# Reviewing a minibinder against signal peptidase I

The surface in question belongs to signal peptidase I from Actinomycetes and is made of β-strands and neighbouring loops. Its chemistry is mixed, with glutamates and arginines lying among aromatic rings, a leucine and a proline. The binder is a 64-residue helical miniprotein.

Target sequence: MSGNIYVGNAGKDAPLDSGWLLGHFKAADDPRHTDAVEVKWGIHPQGDERLEWVRGDERTALLVLVSGRFRMEFPERSVLLEKQGDYVVWGPGVDHSWFAEEESVLVTVRWPSVSGYAVARE

Starting binder: REVDRTPAEQERMAELTSRRLALAAELKRRGQGGRLAELRREFYEAKDTESVEAVEALIERFAR

Folding the sequences together gives this model.
């Protein structure tokens, strides 16, 4: 009867679900199921790089550096996150990619979390 | 140290960044990781401090 509370560890849980901690894609009866927001714990080995643009959509995203040294690429600028708590926010329509200059751990928050978006590889 | 850029130059830089990503993917497919690493380093060193023309020349050199 205690289905309203989930207690976990992102480092342990995220590898089991491709980085995802909560969002619309969790089981309907899971406390981590929600349409309001999706959250990813990203673990990137040194040198990990997205070599294609992630195409912008109608969502807004926040990416926060937990540890490491991580570069976000946008078509018109580069943003280096190099201290714990450095973050970047981008709004609808903004294409992006990334490069992990060191092993890095990120939290990505994106909203809303609804089916129909084709951004699976972020 | 950073270069001031007009809106047209900013748009050109966005195109050059797209070309860098495509070139990086091609170098990876060819197994040329050393050139990929050099391209990345030189691009990031130049992106905010060099002219658009210098960045384009850099991209073209790695494309040859």
């Amino acid at each position: 009867m205690s289905g309203n509370i989930y207690v976990g560890n992102a480092g342990k849980d995220a590898p089991l679900d491709s980085g995802w901690l909560l969002g619309h894609f969790k089981a309907a009866d899971d406390p981590r199921h929600t349409d309001a927001v999706e959250v990813k714990w990203g673990i990137h080995p040194q040198g990990d790089e997205r070599l294609e643009w992630v195409r912008g959509d109608e969502r807004t995203a926040l990416l926060v550096l937990v540890s490491g040294r991580f570069r976000m690429e946008f078509p018109e600028r580069s943003v280096l996150l190099e201290k714990q708590g450095d973050y970047v926010v981008w709004g609808p329509g903004v294409d992006h990619s990334w490069f992990a200059e060191e092993e890095s751990v990120l939290v990505t928050v994106r909203w809303p979390s609804v089916s129909g978006y084709a951004v699976a590889r972020e | 140290r950073e270069v001031d850029r007009t809106p047209a130059e900013q748009e050109r830089m966005a195109e050059l960044t797209s070309r860098r990503l495509a070139l990086a993917a091609e170098l990876k497919r060819r197994g040329q990781g050393g050139r990929l690493a050099e391209l990345r380093r030189e691009f990031y060193e130049a992106k905010d401090t060099e002219s658009v023309e210098a960045v384009e020349a850099l991209i073209e050199r790695f494309a040859r």

None of these binders has been made or assayed, so every structure and binding effect is a prediction. The starting design has no reliable pose on the target. It serves as the first running best, and each mutant is built from the running best and compared with it. Replacements are always in the binder.

## S18E + Y44W

Assessed together, S18E + Y44W is predicted to underperform the running best. The pair adds a negative charge to helix 1 and a larger ring to helix 2. Neither parent nor mutant docks convincingly, so there are no contacts to explain the drop, and both replacements are discarded.

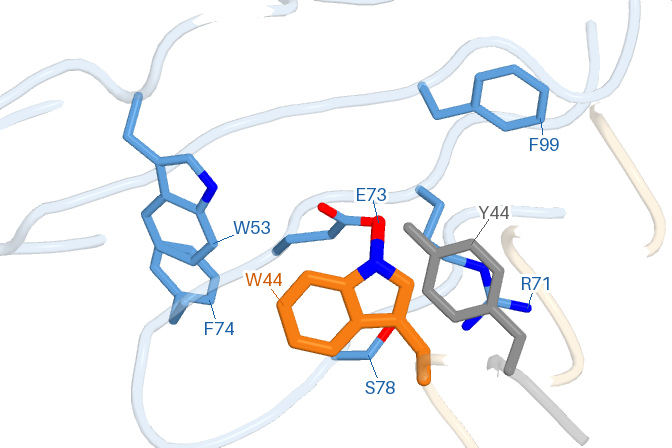
Y44W near target W53, R71, E73, F74, S78 and F99, with the old side chain gray, the new one orange and target residues blue. Each close-up shows one of several predicted models, with close polar atoms joined by dashes; the discussion ignores those that don't recur across predictions.

## L21G + Y44F

For L21G + Y44F, the predicted direction of binding is downward. Helix 1 trades a hydrophobic side chain for flexible glycine, and the ring in helix 2 loses its hydroxyl. The pose remains uncertain and the two effects cannot be separated, so the starting design stays.

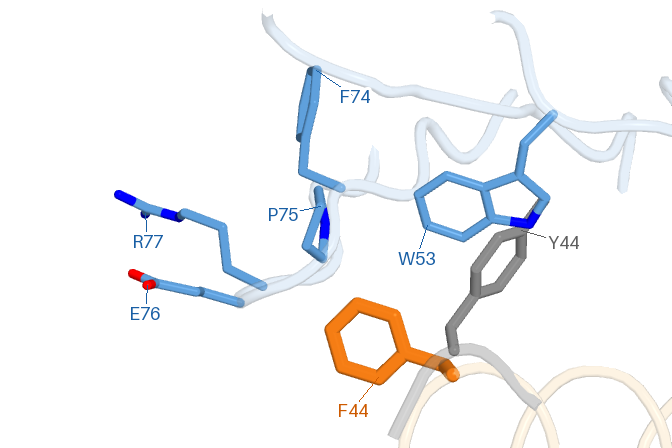
Y44F near target W53, F74, P75, E76 and R77, with the old binder laid onto the new pose.

## D48N

D48N greatly improves predicted binding. The binder now has a well-defined pose, in which N48, in the loop after helix 2, hydrogen-bonds to the backbone of target S78. Asparagine is about the size of aspartate, but it is neutral and can donate a hydrogen bond. Removing a negative charge may also ease the approach to target E73 and E76. This mutant becomes the running best.

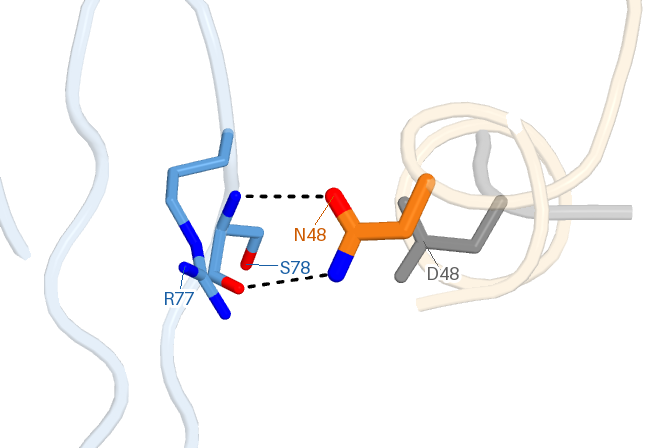
D48N beside target R77 and S78.

## M13I

Engineered into the running best, M13I loosens modelled binding. Isoleucine rests against target E76 from helix 1, as methionine does, but binder K47 stops packing against target E73. The shorter, branched side chain may shift how the helices sit on the target. M13 is kept.

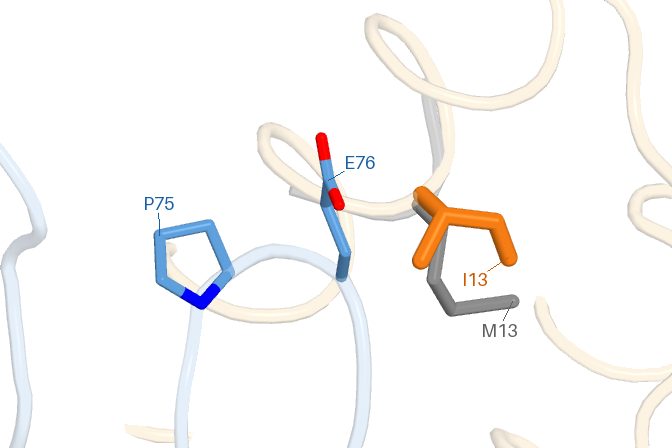
M13I beside target P75 and E76.

## K47R + A54S

Binding after K47R + A54S is predicted to be reduced. Binder K47, in helix 2, forms a salt bridge with target E73, hydrogen-bonds to the backbone of F74 and P75, and packs against E73, E76 and R77. Arginine keeps those polar interactions and adds a hydrogen bond to the E76 backbone, but of the packing it retains only R77.

Elsewhere, binder L21 gains contact with target S97, while binder M13 leaves E76 and binder T17 loses its hydrogen bond to P75. The bulkier arginine may displace helix 1. Position 54, in helix 3, makes no lasting target contact in either form, though an indirect effect cannot be excluded. Neither replacement is kept.

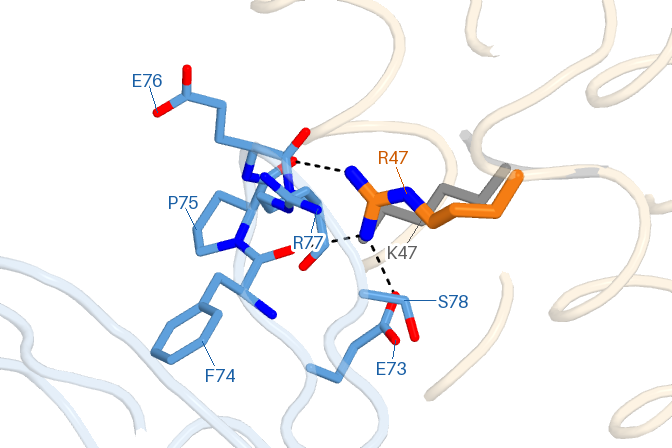
K47R among target E73, F74, P75, E76, R77 and S78.

## T17D

On assessment, T17D is predicted to fall far short of the running best. Binder T17, in helix 1, lies against target W53 and E73 and hydrogen-bonds to the backbone of P75. With aspartate, the pose is no longer dependable. A carboxylate cannot donate a hydrogen bond as a hydroxyl does, and E73 probably repels it. The replacement is dropped.

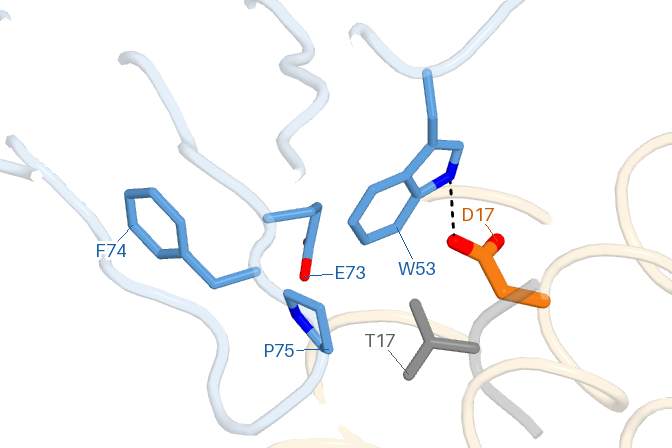
T17D near target W53, E73, F74 and P75.

## M13H

With M13H, computed binding moves sharply downward. Methionine's contact with target E76 gives way to an uncertain pose. A rigid, polar ring seems a poor substitute for a flexible chain that can mould itself to the target loop. M13 stays.

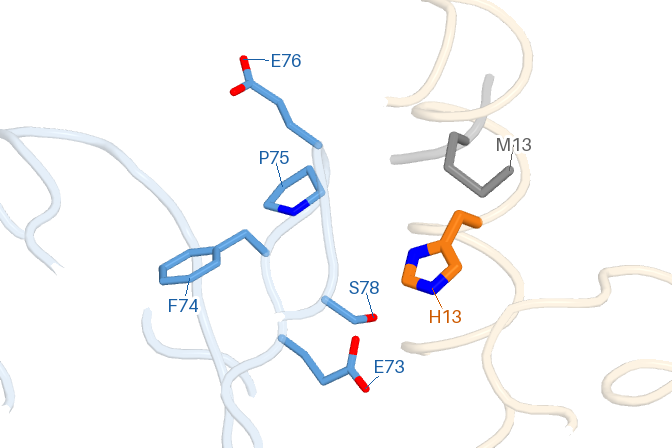
M13H near target E73, F74, P75, E76 and S78.

## F43M

F43M greatly weakens predicted binding. Binder F43, in helix 2, only grazes target E73, yet the methionine mutant fails to dock reliably. So slight a contact does not explain the loss, and the ring may instead brace the binder's own helices. F43 is retained.

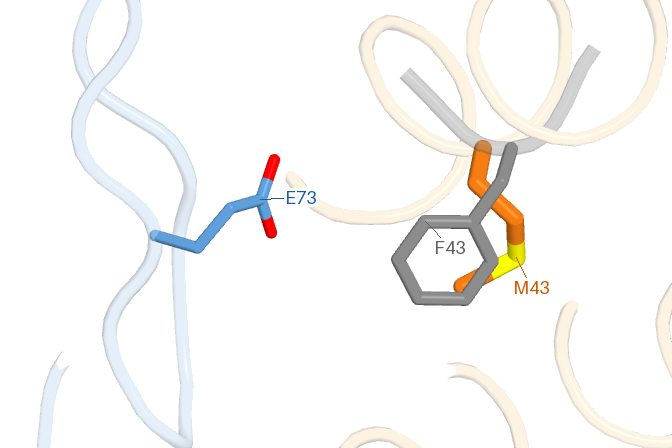
F43M near target E73.

## R20K + A24V

Introduced into helix 1, R20K + A24V is expected to loosen binding severely. In the running best, R20 forms a salt bridge with target E49 and A24 just brushes target L51, whereas the mutant has no clear pose. Lysine keeps the charge but has less reach, and valine adds branched bulk that helices tend to disfavour. Either could be responsible, and both are set aside.

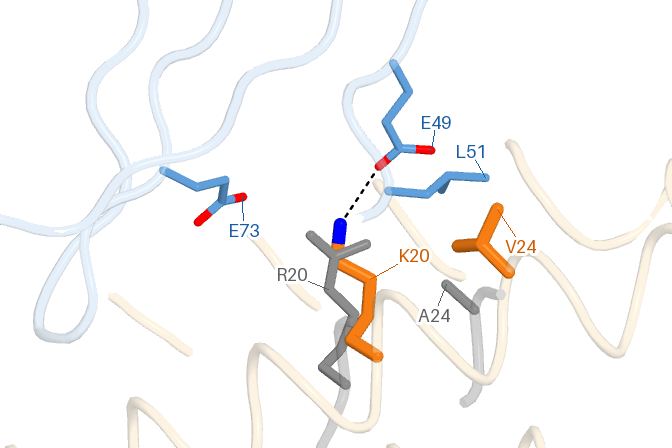
R20K + A24V near target E49, L51 and E73.

## Q10A

Predicted binding after Q10A is improved. Both glutamine and alanine pack against target E76, so the contacts alone do not explain the gain. Alanine favours helix formation and may let the early part of helix 1 sit against the loop without having to fix a long polar side chain in place. Q10A joins D48N in the running best.

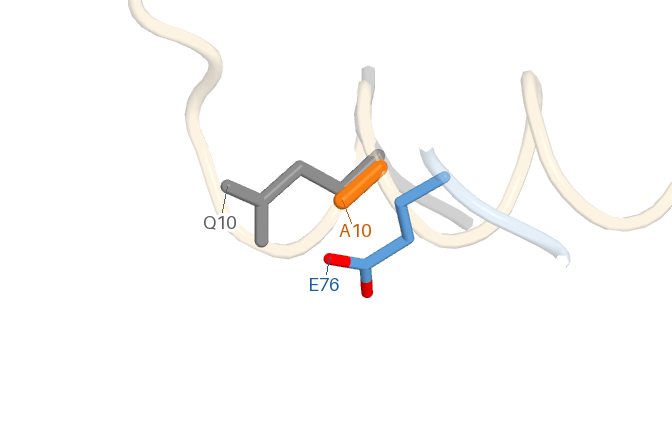
Q10A beside target E76.

## K28V + Y44V

Assessed as a pair, K28V + Y44V does far worse than the running best in predicted binding. Binder K28, in helix 1, lies against target L51, and Y44, in helix 2, against target R71 and F99. With valine at both positions the pose becomes unreliable. Valine probably lacks the reach of the lysine and the broad face of the tyrosine, though the blame cannot be apportioned. Neither replacement goes forward.

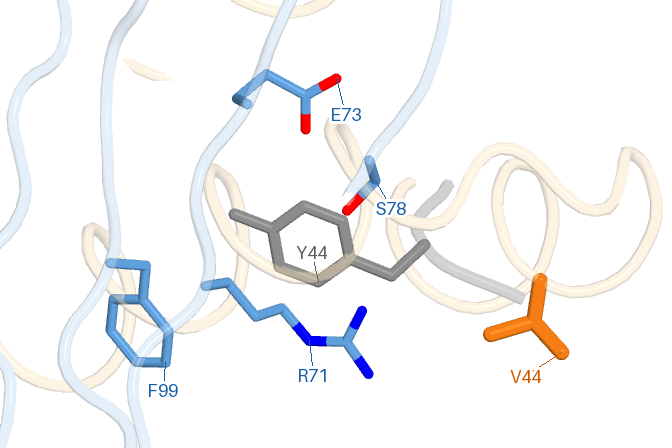
Y44V near target R71, E73, S78 and F99, with the mutant laid onto the earlier design's pose.

## E2F

The modelled direction for E2F is steeply downward. Binder E2, in the N-terminal loop, forms a salt bridge with target R77. Phenylalanine still packs against that arginine but cannot pair with its charge, which suggests that the charge is what counts here. E2 is kept.

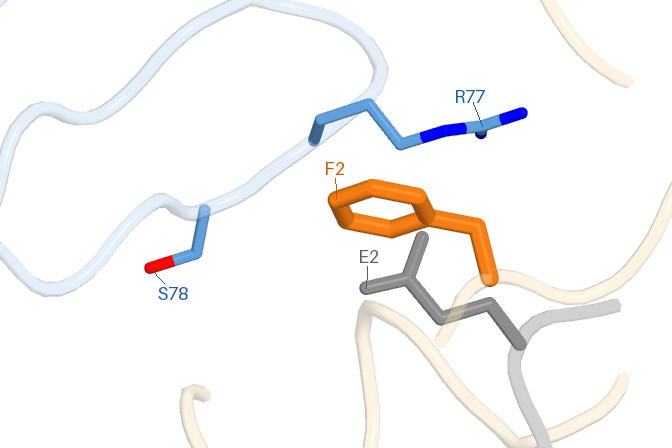
E2F beside target R77 and S78.

## S51T

S51T is predicted to weaken binding greatly. Binder S51 has no persistent contact with the target, yet threonine leaves the complex without a trustworthy pose. The contacts offer no explanation. One possibility is that the extra methyl group disturbs the loop that also carries N48. Serine stays.

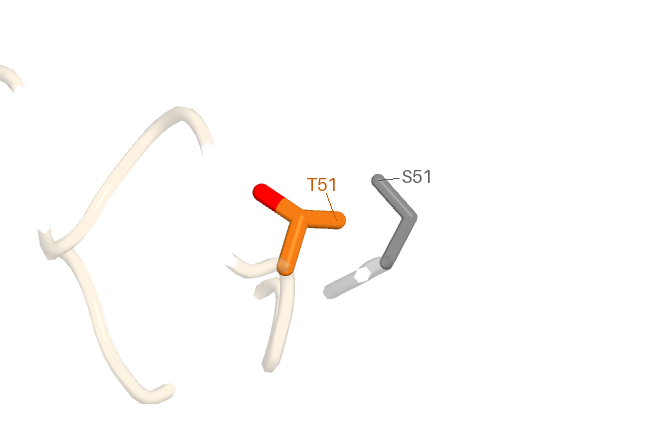
S51T, with no target residue close enough to be drawn.

## M13A

Built into the running best, M13A loosens predicted binding drastically. Alanine removes most of the side chain that meets target E76, and the pose becomes uncertain. Since isoleucine and histidine also fall short, the position appears to need methionine's combination of length, flexibility and nonpolar character. M13 is again retained.

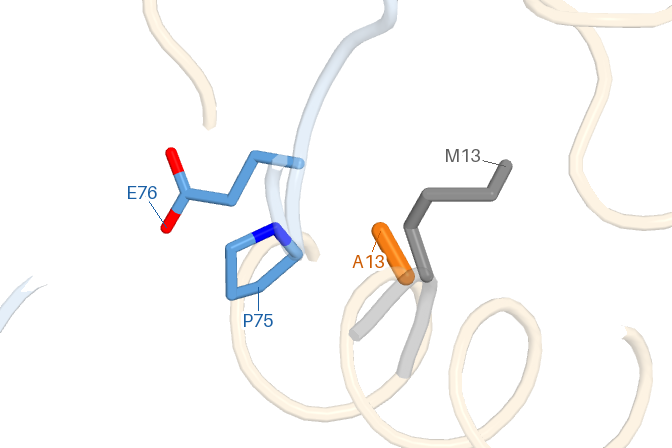
M13A near target P75 and E76, with the mutant laid onto the earlier design's pose.

## T17S + G33D

After T17S + G33D, computed binding is improved. Binder S17 keeps threonine's hydrogen bond to the backbone of target P75 and its contact with W53, but packs against P75 in place of E73. Binder Y44 now reaches E73. Keeping the hydroxyl while shedding a methyl group may allow a closer fit.

Position 33, in helix 2, has no regular target contact as either glycine or aspartate, but the replacement could steady the helix. Neither can be credited alone, and both enter the running best.

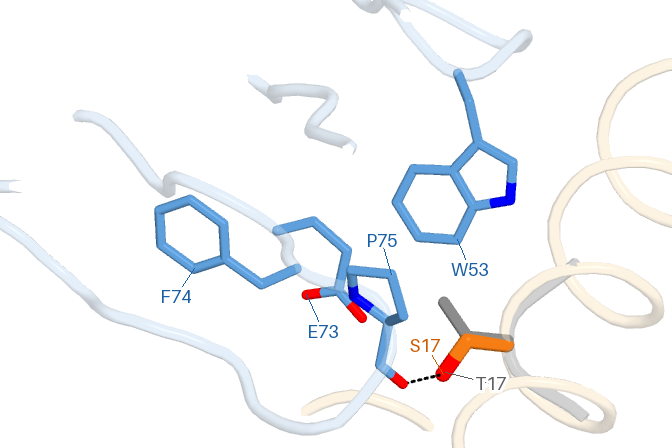
T17S among target W53, E73, F74 and P75.

## A25G

When assessed, A25G is predicted to perform much like the running best. This helix 1 position only skims target L51 with either residue, so the methyl group seems to contribute little. With no gain, A25 is kept.

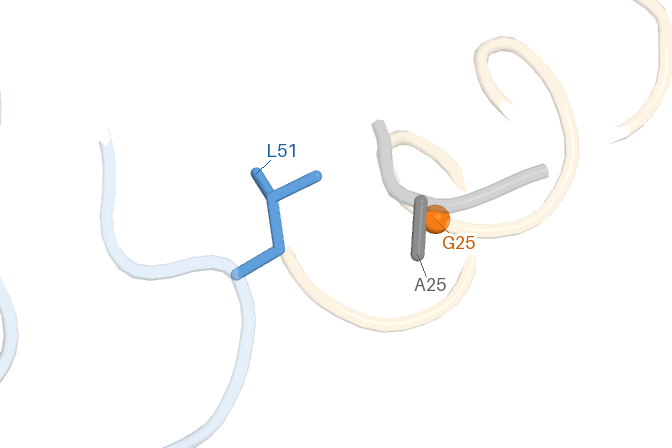
A25G near target L51.

## R40T

For R40T, expected binding goes strongly downward. Binder R40, in helix 2, forms a salt bridge with target E49 and lies against F99. Threonine is short and uncharged, so it is unlikely to do either job, and the mutant has no settled pose. R40 stays.

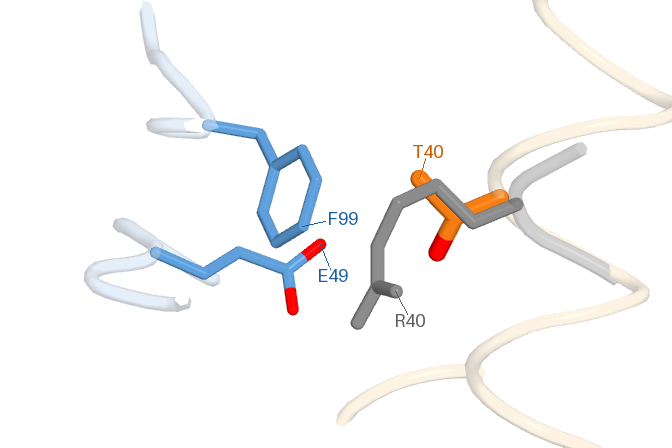
R40T near target E49 and F99, with the mutant laid onto the earlier design's pose.

## A14L

A14L severely weakens modelled binding. Binder A14, in helix 1, sits against target P75, and with leucine the pose is no longer credible. Where a methyl group already touches the proline, a larger side chain probably pushes the helix away. Alanine is retained.

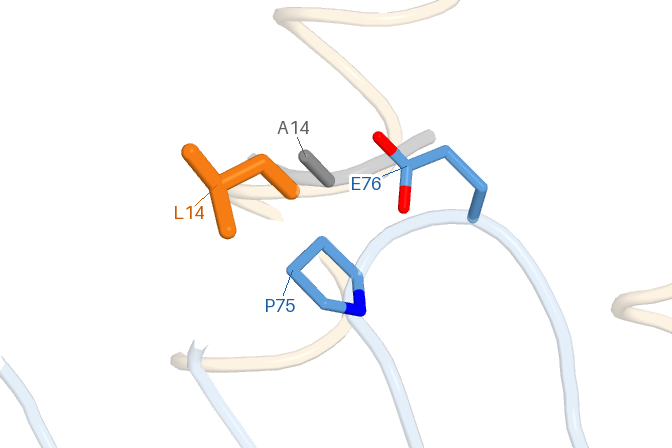
A14L beside target P75 and E76.

## R5D

Placed in the N-terminal loop, R5D is predicted to loosen binding greatly. Binder R5 makes only glancing contact with target E76, and aspartate makes none that lasts. The losses spread further: binder E2 gives up its salt bridge with target R77, Y44 its packing on E73, and K47 its hydrogen bond to the P75 backbone. Repulsion from E76 may move the loop and unsettle its neighbours. The replacement is not kept.

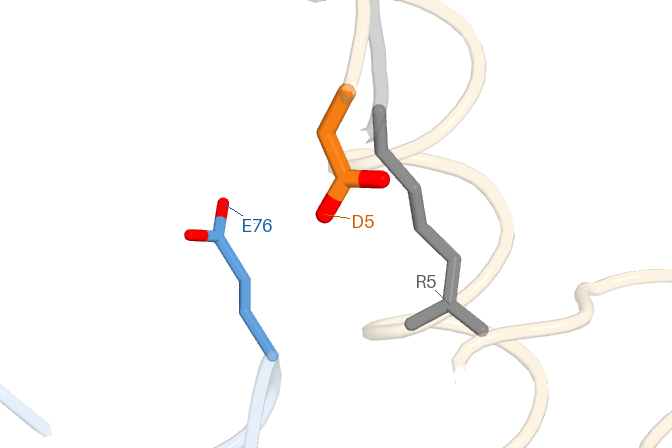
R5D near target E76.

## What this target wants from a binder

The best design overall carries Q10A + T17S + G33D + D48N. It has a confidently modelled interface and is predicted to bind far better than the starting design.

Final binder: REVDRTPAEAERMAELSSRRLALAAELKRRGQDGRLAELRREFYEAKNTESVEAVEALIERFAR

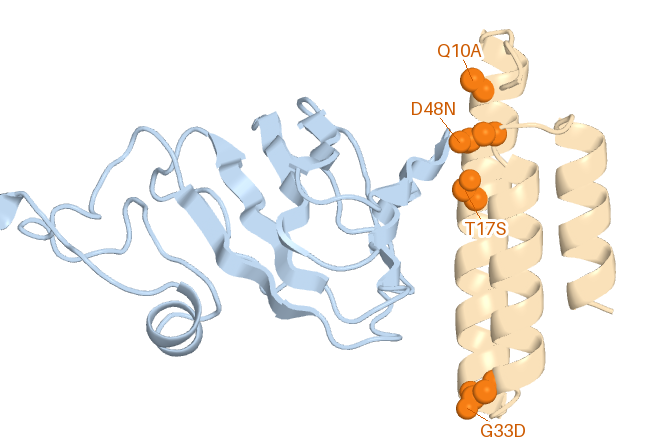
The final complex, with the target pale blue, the binder pale orange and the side chains that differ from the start shown as orange spheres.

The predictions favour a binder that grips the target stretch from E73 to S78 by its backbone as well as its side chains. They favour a small hydroxyl side chain at binder position 17 for the P75 backbone and a neutral amide at 48 for the S78 backbone. At 47 they favour lysine, which reaches the F74 and P75 backbone and pairs with E73. Helix 1 appears to fit best with alanine at 10 and 14 and methionine at 13.

Complementary charges surround this centre, with binder E2 facing target R77 and binder R20 and R40 facing target E49. R40 also covers target F99. Further packing comes from binder L21 on target L51, E52 and W53, binder K28 on L51, and binder Y44 on R71 and E73, while binder S18 hydrogen-bonds to W53. The evidence for positions 18, 20, 21, 28, 44 and 47 rests on modelled contacts and paired replacements, so their individual preferences are less certain.

The predictions argue against acidic residues at binder positions 5, 17 and 48, against bulk at 14, and against giving up the charges at 2 and 40. They also favour leaving F43 and S51 alone, since modest replacements there are costly even though these residues have little or no contact with the target.